# Side-chain swaps in a minibinder against QueH

The target is epoxyqueuosine reductase QueH from the PVC group.

Target sequence: MDDVLLHTCCAPCASACIERLQAARYGVTLFFSNANIGDADEYVRRLRSVERLAAALRVELIVDTEARHGDWLAAIRGHEQAPEGGARCRPCFGFSLERTARAAARLGLAHFTTSLTVSPHKHTPAILAAGRAVDAARFLPLDFKKQGGFARSVALARQYSLYRQDYCGCEFSQRPAPVPHPPTPG

Starting minibinder, 66 residues: MEVIEGDDYLNVRVEHEGEVYWFLVQKEGDEIKAYNEGYIPLEDNLERFAPFIDEIYRLAEEFFSQ

The two are predicted to dock like this:
Amino acid sequence: MDDVLLHTCCAPCASACIERLQAARYGVTLFFSNANIGDADEYVRRLRSVERLAAALRVELIVDTEARHGDWLAAIRGHEQAPEGGARCRPCFGFSLERTARAAARLGLAHFTTSLTVSPHKHTPAILAAGRAVDAARFLPLDFKKQGGFARSVALARQYSLYRQDYCGCEFSQRPAPVPHPPTPG
Amino acid sequence: MEVIEGDDYLNVRVEHEGEVYWFLVQKEGDEIKAYNEGYIPLEDNLERFAPFIDEIYRLAEEFFSQ
Repeated sequence: MDDVLLHTCCAPCASACIERLQAARYGVTLFFSNANIGDADEYVRRLRSVERLAAALRVELIVDTEARHGDWLAAIRGHEQAPEGGARCRPCFGFSLERTARAAARLGLAHFTTSLTVSPHKHTPAILAAGRAVDAARFLPLDFKKQGGFARSVALARQYSLYRQDYCGCEFSQRPAPVPHPPTPG
Repeated sequence: MEVIEGDDYLNVRVEHEGEVYWFLVQKEGDEIKAYNEGYIPLEDNLERFAPFIDEIYRLAEEFFSQ
């Protein structure tokens, strides 16, 4: 029985990943490591939602309290003006996956992977390349977007009342204030 | 327009007038459906996406016809 450390960007994406990993007979531990989130209230909203998910599914959650926002700022230096979904994403993926790989090694876990591939706003080949570059031996190069993974994450978010974010989390991706959420999807 | 081919989906990235749009295109039964970042079908937002909707569906028809 192999154990997987799942980099958890948010609760909805992680929920779909947990289902697939457990169906493949992996033991799953969540690793909340999102130093990219610059706003403290947003960080807490995402973390609380992941805590709710972990409790509901009875999976272990580890929070990366040592990754500082300042370390992330250094990693993305030169890309502050890139639009959301643009050039800033690649060093952002690398930062989170490096943190996850180090944690998996320290904990003696056989594998790590990431919930980042669930989102339609994320460049899956770049994510998989970043994970392989960090530690090809431990990284499971799984594309969680296929077979309706994003739709499943939306359904599970409703079932468990999970917070769904509307931006990637950093101050360079925030929408201009004071814009309310878009109209509810029809 | 950048097209990323998954096993059973297309992910389409469009830069238009300084903004970046992402679409998820997948087959649901016999229909090809495209969704924006909020998982809202393109059909519900045709006016907003008019500049590139025909190209997205053309690429999807080619991809899913295999």

All structures and binding effects here are computed rather than measured, and may be mistaken.

## Ile4Leu + Leu24Ser

Ile4Leu + Leu24Ser is predicted to weaken binding greatly relative to the parent, meaning the best binder so far. The parent's Ile4 rests against target His123 and Pro125, and its Leu24 against target Pro120, Lys145 and Phe150. The mutant has no reliable bound structure. Small, polar serine probably covers that largely nonpolar patch poorly, though either swap could be responsible.

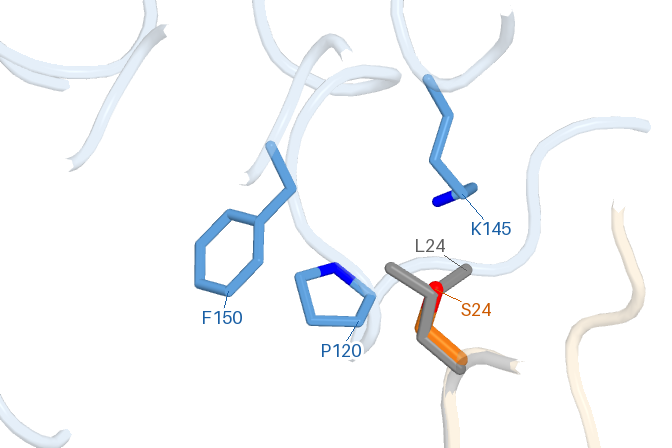
Leu24Ser overlaid on the parent's pose near target Pro120, Lys145 and Phe150, with the old side chain gray, the new one orange and target residues blue. Only one of the repeated predictions is pictured each time, with dashes for its possible hydrogen bonds; the discussion ignores those that don't recur across predictions.

## Val25Leu + Gln26Thr

Val25Leu + Gln26Thr is predicted to strengthen binding, and this mutant becomes the parent. Both positions lie in the binder's third strand. Gln26 only grazes target Gly148, and neither new residue makes steady contact. Instead the pose shifts: binder Val20 meets target Gly85, Tyr39 reaches target Glu84, and Trp22 trades packing on target Pro120 for a hydrogen bond to the Gly85 backbone. The benefit seems indirect.

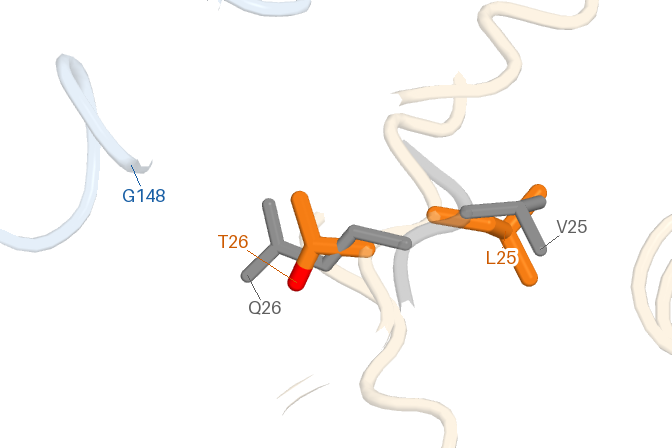
Gln26Thr and Val25Leu with target Gly148.

## Tyr35Phe + Gly38Tyr

Tyr35Phe + Gly38Tyr brings a large predicted loss. Binder Tyr35, in the fourth strand, lies against target Phe150, while Gly38 sits in a loop without steady contact. One swap removes a hydroxyl and the other adds a bulky ring. With no trustworthy pose for the mutant, their effects cannot be separated.

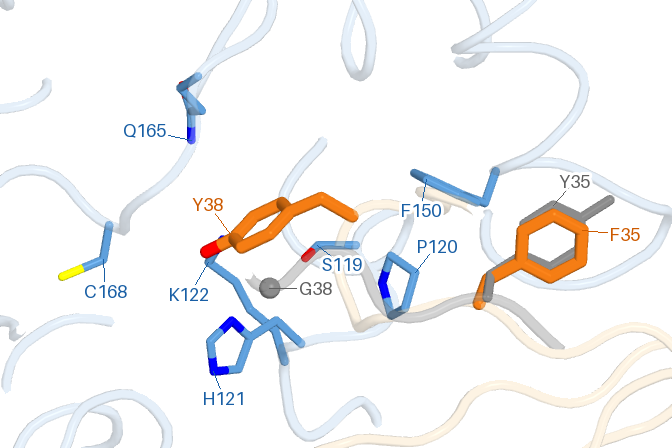
Gly38Tyr and Tyr35Phe overlaid on the parent's pose near target Pro120, His121 and Phe150.

## Glu28Phe + Tyr39Phe + Ile40Asn

With Glu28Phe + Tyr39Phe + Ile40Asn, predicted binding weakens sharply. Of these binder residues, only Tyr39 steadily touches the target, at Glu84, His121, Asp166 and Tyr167. Phenylalanine keeps its ring, so the polarity reversals at 28 and 40 may matter too, but the mutant's placement is too uncertain to tell.

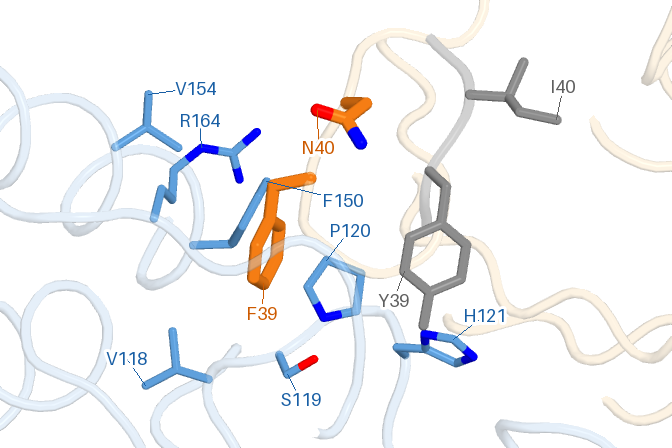
Tyr39Phe and Ile40Asn overlaid on the parent's pose near target Pro120, His121 and Arg164.

## Arg13Gln + Glu37Tyr + Arg48Ile

Arg13Gln + Glu37Tyr + Arg48Ile is predicted to weaken binding substantially, leaving no dependable pose. The binder's loop residue Glu37 hydrogen-bonds to target Ser119 and lies against Pro120 and Phe150. Binder Arg13 only brushes target Gly85 and Gly86, and Arg48 has no steady contact. That makes the lost carboxylate at 37 a plausible cause.

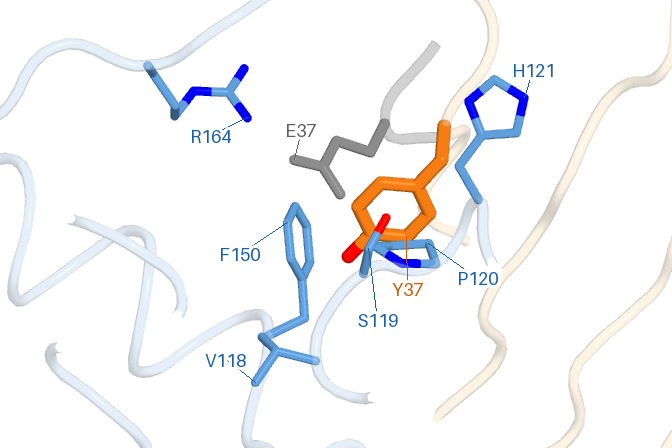
Glu37Tyr overlaid on the parent's pose near target Ser119, Pro120 and Phe150.

## Asn11Leu + Glu37Tyr

For Asn11Leu + Glu37Tyr, the predicted loss is large. Binder Asn11, in the second strand, hydrogen-bonds to the backbone of target Pro120 and touches Lys145. Leucine's side chain cannot form that bond, and tyrosine may be too bulky to reproduce Glu37's bond to target Ser119. No convincing complex emerges to distinguish these explanations.

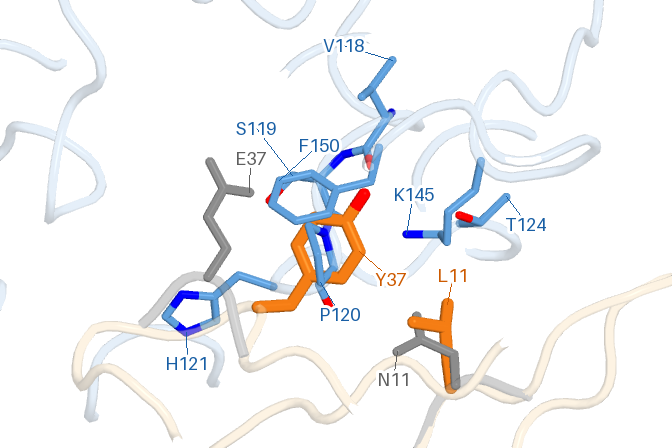
Glu37Tyr and Asn11Leu overlaid on the parent's pose near target Ser119, Pro120 and Lys145.

## Leu24Asp + Tyr35Leu

Leu24Asp + Tyr35Leu is predicted to weaken binding severely. In the parent, Leu24 contacts target Pro120 and Lys145, and Tyr35 contacts target Phe150. The mutant cannot be placed reliably. Aspartate might seem a partner for lysine, but Leu24 probably uses the lysine's hydrocarbon stem, where burying a charge is costly. Losing the ring at 35 may also hurt.

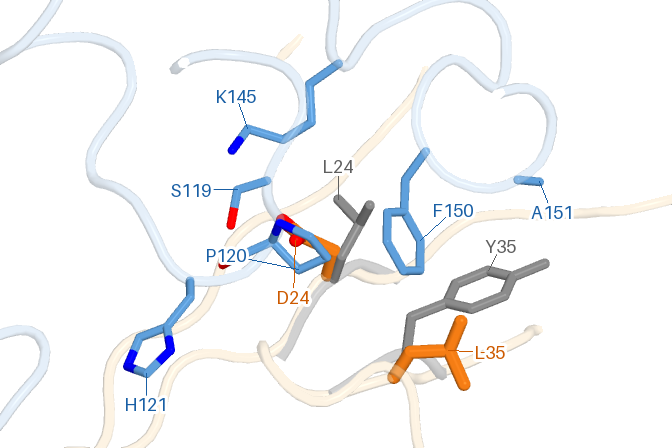
Leu24Asp and Tyr35Leu overlaid on the parent's pose near target Pro120, Lys145 and Phe150.

## Asn36Ser + Gly38Tyr + Asn45Ala

Asn36Ser + Gly38Tyr + Asn45Ala gives a predicted gain, and all three swaps carry forward. None of the old residues steadily touches the target. Now binder Tyr38 rests on target Glu84, Ser36 grazes target Pro120 and Phe150, and Ala45, in the helix, stays clear. Binder Tyr39 gives up Glu84, while Val20 and Trp22 lose target Gly85.

The added ring may supply useful surface, although no swap is isolated. Gly38Tyr fared poorly alongside Tyr35Phe, so its companions evidently matter.

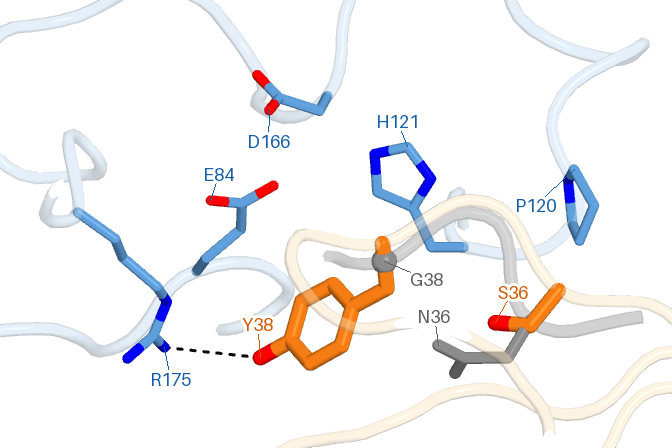
Gly38Tyr and Asn36Ser with target Glu84, Pro120 and His121.

## His16Tyr + Ala34Ile

His16Tyr + Ala34Ile is predicted to strengthen binding, making this mutant the new parent. Neither position steadily contacts the target, before or after. Elsewhere, binder Asn11 gains a hydrogen bond to target Lys145, Arg13 gains one to the target Glu84 backbone, and Val20 moves from target Pro83 to Glu84. Tyrosine and isoleucine both suit β-strands, so they may steady the sheet that presents these residues.

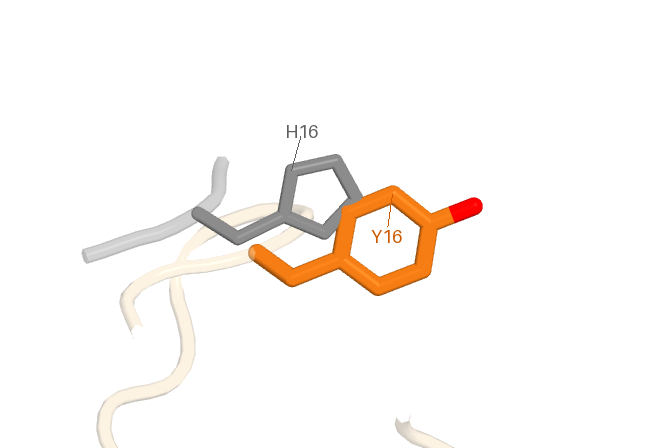
His16Tyr, with no target residue near enough to draw.

## Asp8Phe + Tyr38Ile + Arg48Trp

Asp8Phe + Tyr38Ile + Arg48Trp produces a steep predicted loss and no credible pose. In this parent, Tyr38 lies against target His121 and the stretch from Gln165 to Cys168, hydrogen-bonding to Lys122 and Gln165. Binder Asp8 touches target Lys146 and bonds to the Gln147 backbone, while Arg48 merely skims target Ala177. Neither isoleucine nor phenylalanine has a polar group to replace those bonds, which may explain the result.

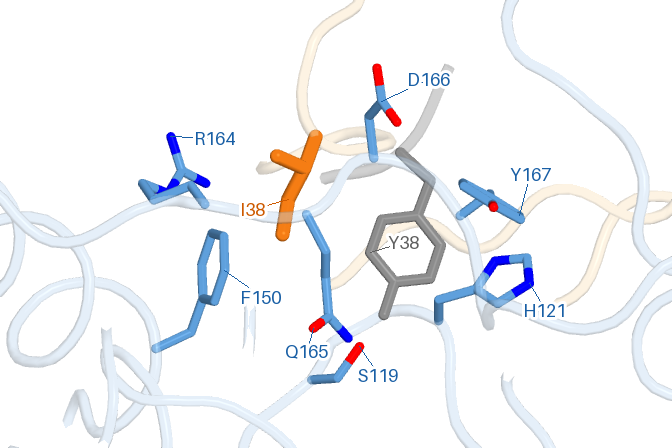
Tyr38Ile overlaid on the parent's pose near target His121, Gln165, Asp166 and Tyr167.

## Glu2Gln + Leu24Ile + Tyr39Phe

Glu2Gln + Leu24Ile + Tyr39Phe is predicted to weaken binding greatly, and its placement is unresolved. The swaps look conservative, but each alters a contact residue. Binder Glu2 hydrogen-bonds to target His123, Leu24 covers target Pro120, Lys145 and Phe150, and Tyr39 now hydrogen-bonds to target Glu84. Removing a charge, moving a branch and deleting a hydroxyl may add up.

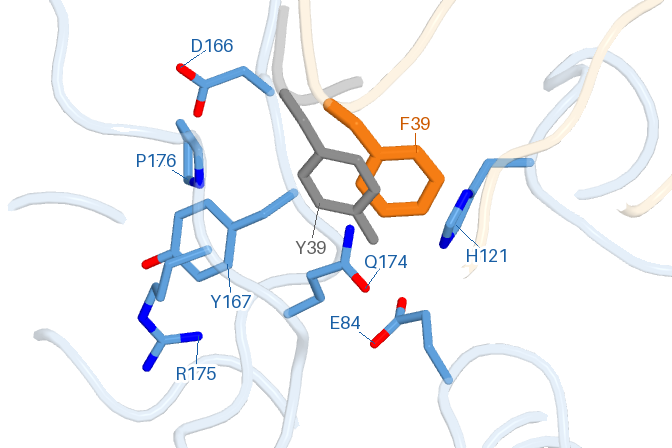
Tyr39Phe overlaid on the parent's pose near target Glu84, His121 and Tyr167.

## Val20Gln + Tyr39Glu

Val20Gln + Tyr39Glu leads to a large predicted loss. Binder Tyr39 bonds to target Glu84, nestles against His121, Tyr167, Gln174 and Pro176, and pairs backbones with Asp166. Glu39 exchanges all this for a salt bridge with target Arg175. Binder Gln20 touches target Pro83, losing valine's Glu84 contact and backbone bond to Gln174. Hydrogen bonds from binder Asn11, Arg13 and Tyr38 also disappear. The ion pair appears to be poor compensation for a well-seated ring.

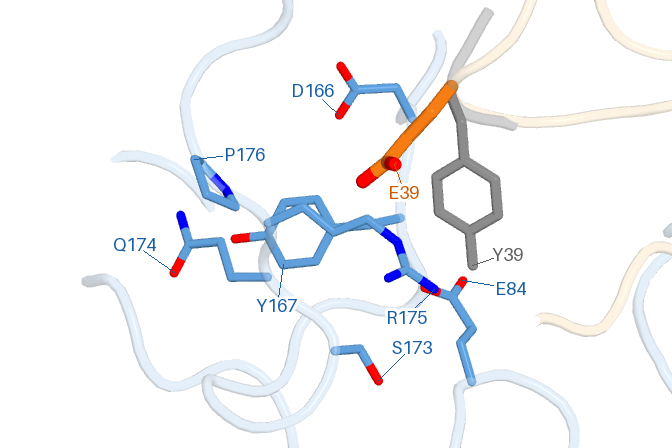
Tyr39Glu with target Glu84, Tyr167, Arg175 and Pro176.

## Asp8Glu + Arg13Tyr + Tyr39Leu

Predicted binding weakens drastically with Asp8Glu + Arg13Tyr + Tyr39Leu. All three parent residues make hydrogen bonds: Asp8 to the target Gln147 backbone, Arg13 to the target Glu84 backbone, and Tyr39 to Glu84 as well. The mutant has no reliable pose, perhaps because both links to Glu84 are disturbed together.

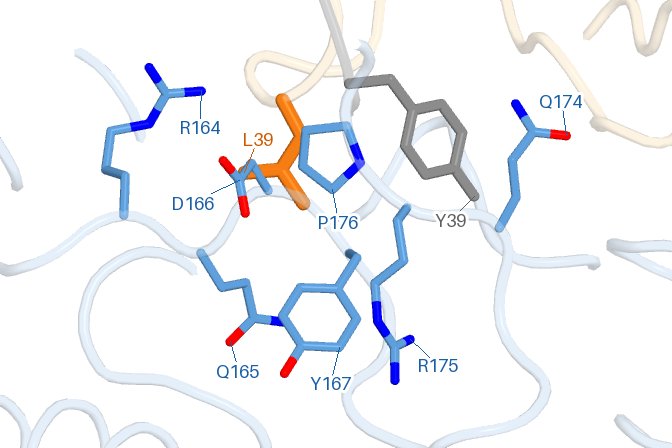
Tyr39Leu overlaid on the parent's pose near target Asp166, Tyr167 and Pro176.

## Asp8Glu + Leu24Lys

Asp8Glu + Leu24Lys carries a heavy predicted loss, with no well-defined complex. Lysine at binder position 24 would put a positive charge beside target Lys145, on the patch that leucine covers with Pro120 and Phe150. Repulsion is plausible, but the longer acid at 8 could also misplace the bond to target Gln147.

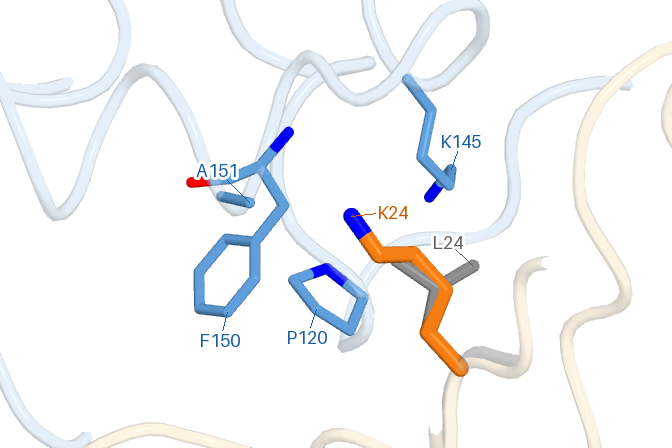
Leu24Lys overlaid on the parent's pose near target Pro120, Lys145 and Phe150.

## Ile4Phe + Tyr39Phe

Ile4Phe + Tyr39Phe is predicted to weaken binding. Binder Phe4 keeps isoleucine's contacts with target His123 and Pro125. Phe39 still touches target Glu84, His121 and Tyr167 and pairs with the Asp166 backbone, but loses the Glu84 hydrogen bond and the packing on Gln174 and Pro176. Bonds from binder Glu2, Asn11 and Arg13 vanish too. The hydroxyl may help position the interface, though extra bulk at 4 could contribute.

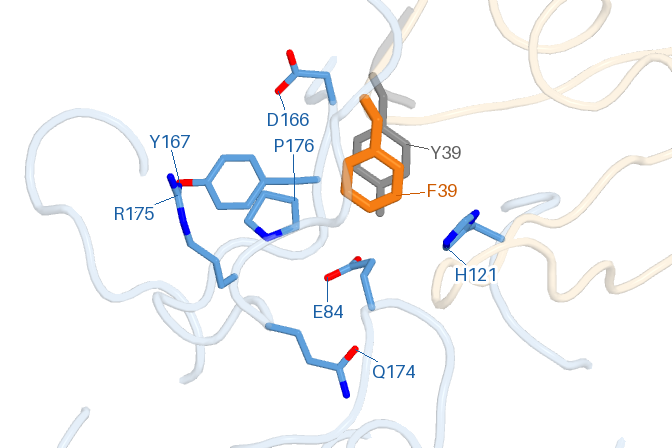
Tyr39Phe with target Glu84, His121, Tyr167 and Pro176.

## Arg13Gly + Leu24Val + Glu37Arg

Arg13Gly + Leu24Val + Glu37Arg is predicted to weaken binding sharply. Glycine removes the side chain that reaches the target Glu84 backbone, and valine shortens the reach toward target Pro120 and Phe150. Arginine reverses the charge of the residue bonded to target Ser119. Any of these could explain why the mutant lacks a dependable pose.

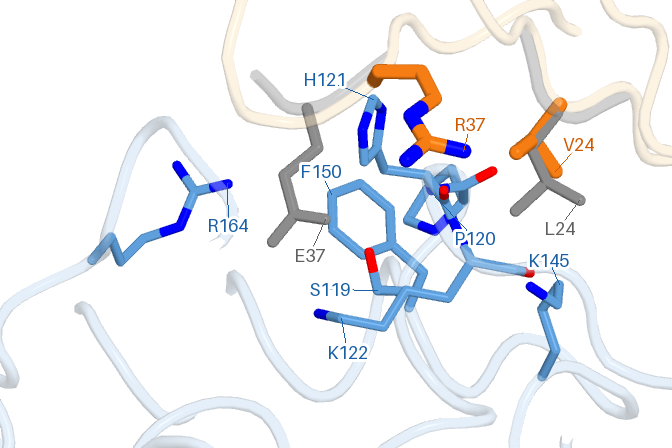
Glu37Arg and Leu24Val overlaid on the parent's pose near target Ser119, Pro120 and Phe150.

## Asp8Glu + Arg48Asn

Asp8Glu + Arg48Asn results in a large predicted loss, and the binder's placement is uncertain. Its helical Arg48 only skims target Ala177, whereas Asp8 contacts target Lys146 and bonds to the Gln147 backbone. Glutamate keeps the charge, so length may be what matters at 8, although Arg48 could have a role the contacts do not reveal.

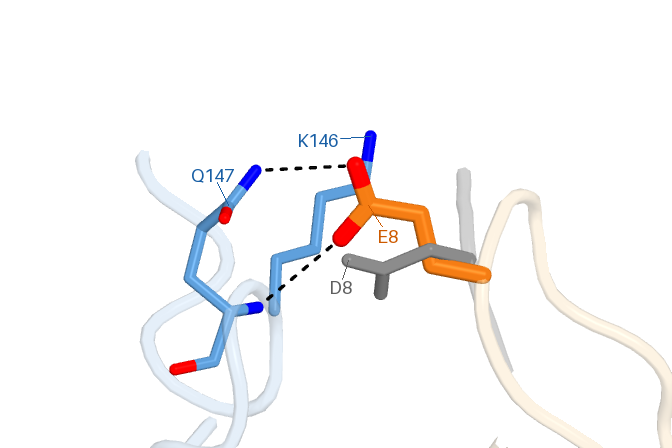
Asp8Glu with target Lys146 and Gln147.

## Arg13Ala + Trp22Gln

With Arg13Ala + Trp22Gln, the predicted loss is substantial. Binder Trp22 spans target Pro120, His121 and His123, while Gln22 keeps only His121. Ala13 cannot reach the target Glu84 backbone. Binder Glu2 and Asn11 also lose their bonds to target His123 and Lys145, and Val20 leaves target Glu84. The broad indole and long arginine may together brace the neighboring contacts.

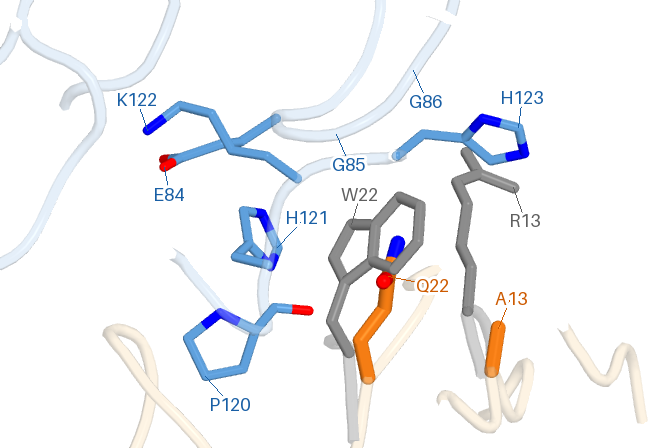
Trp22Gln and Arg13Ala with target Glu84, Pro120, His121 and His123.

## The resulting binder

The best design carries His16Tyr + Val25Leu + Gln26Thr + Ala34Ile + Asn36Ser + Gly38Tyr + Asn45Ala. Its interface is confidently modelled, and it shows a large predicted gain over the start.

Final sequence: MEVIEGDDYLNVRVEYEGEVYWFLLTKEGDEIKIYSEYYIPLEDALERFAPFIDEIYRLAEEFFSQ

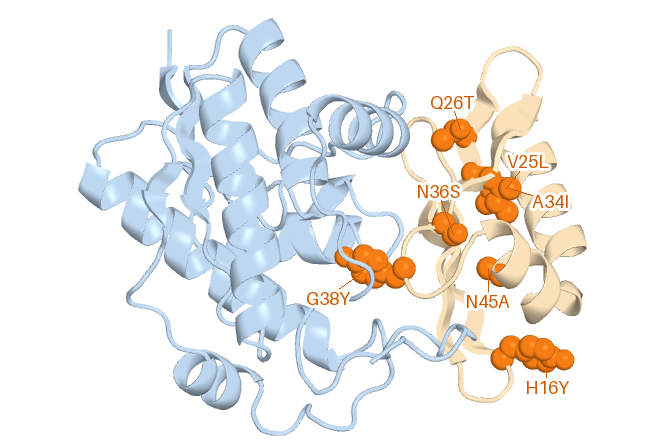
The final complex, with the target pale blue, the binder pale orange and side chains that differ from the start as orange spheres.

## What QueH wants from a binder

The predictions favor nonpolar cover for the target's loop around Pro120 and the nearby Phe150, supplied by binder Ile4, Trp22, Leu24 and Tyr35. They also favor tyrosines at binder positions 38 and 39, whose rings meet target His121 and Tyr167 while their hydroxyls are available for hydrogen bonds.

Around these, the favored polar residues are binder Glu2 for target His123, Asn11 for Pro120 and Lys145, Arg13 for Glu84, and Glu37 for Ser119. Binder Asp7 forms a salt bridge with target Lys146, Asp8 bonds to the Gln147 backbone, and Tyr9 bonds to Asp143.

Because swaps come in groups, individual preferences remain inferences. Still, the predictions argue against replacing Leu24, especially with a polar or charged residue, and against lengthening Asp8, enlarging Glu37 or stripping rings and hydroxyls from the contact residues. They favor keeping established contacts and varying positions that touch the target little or not at all, the source of every predicted gain here.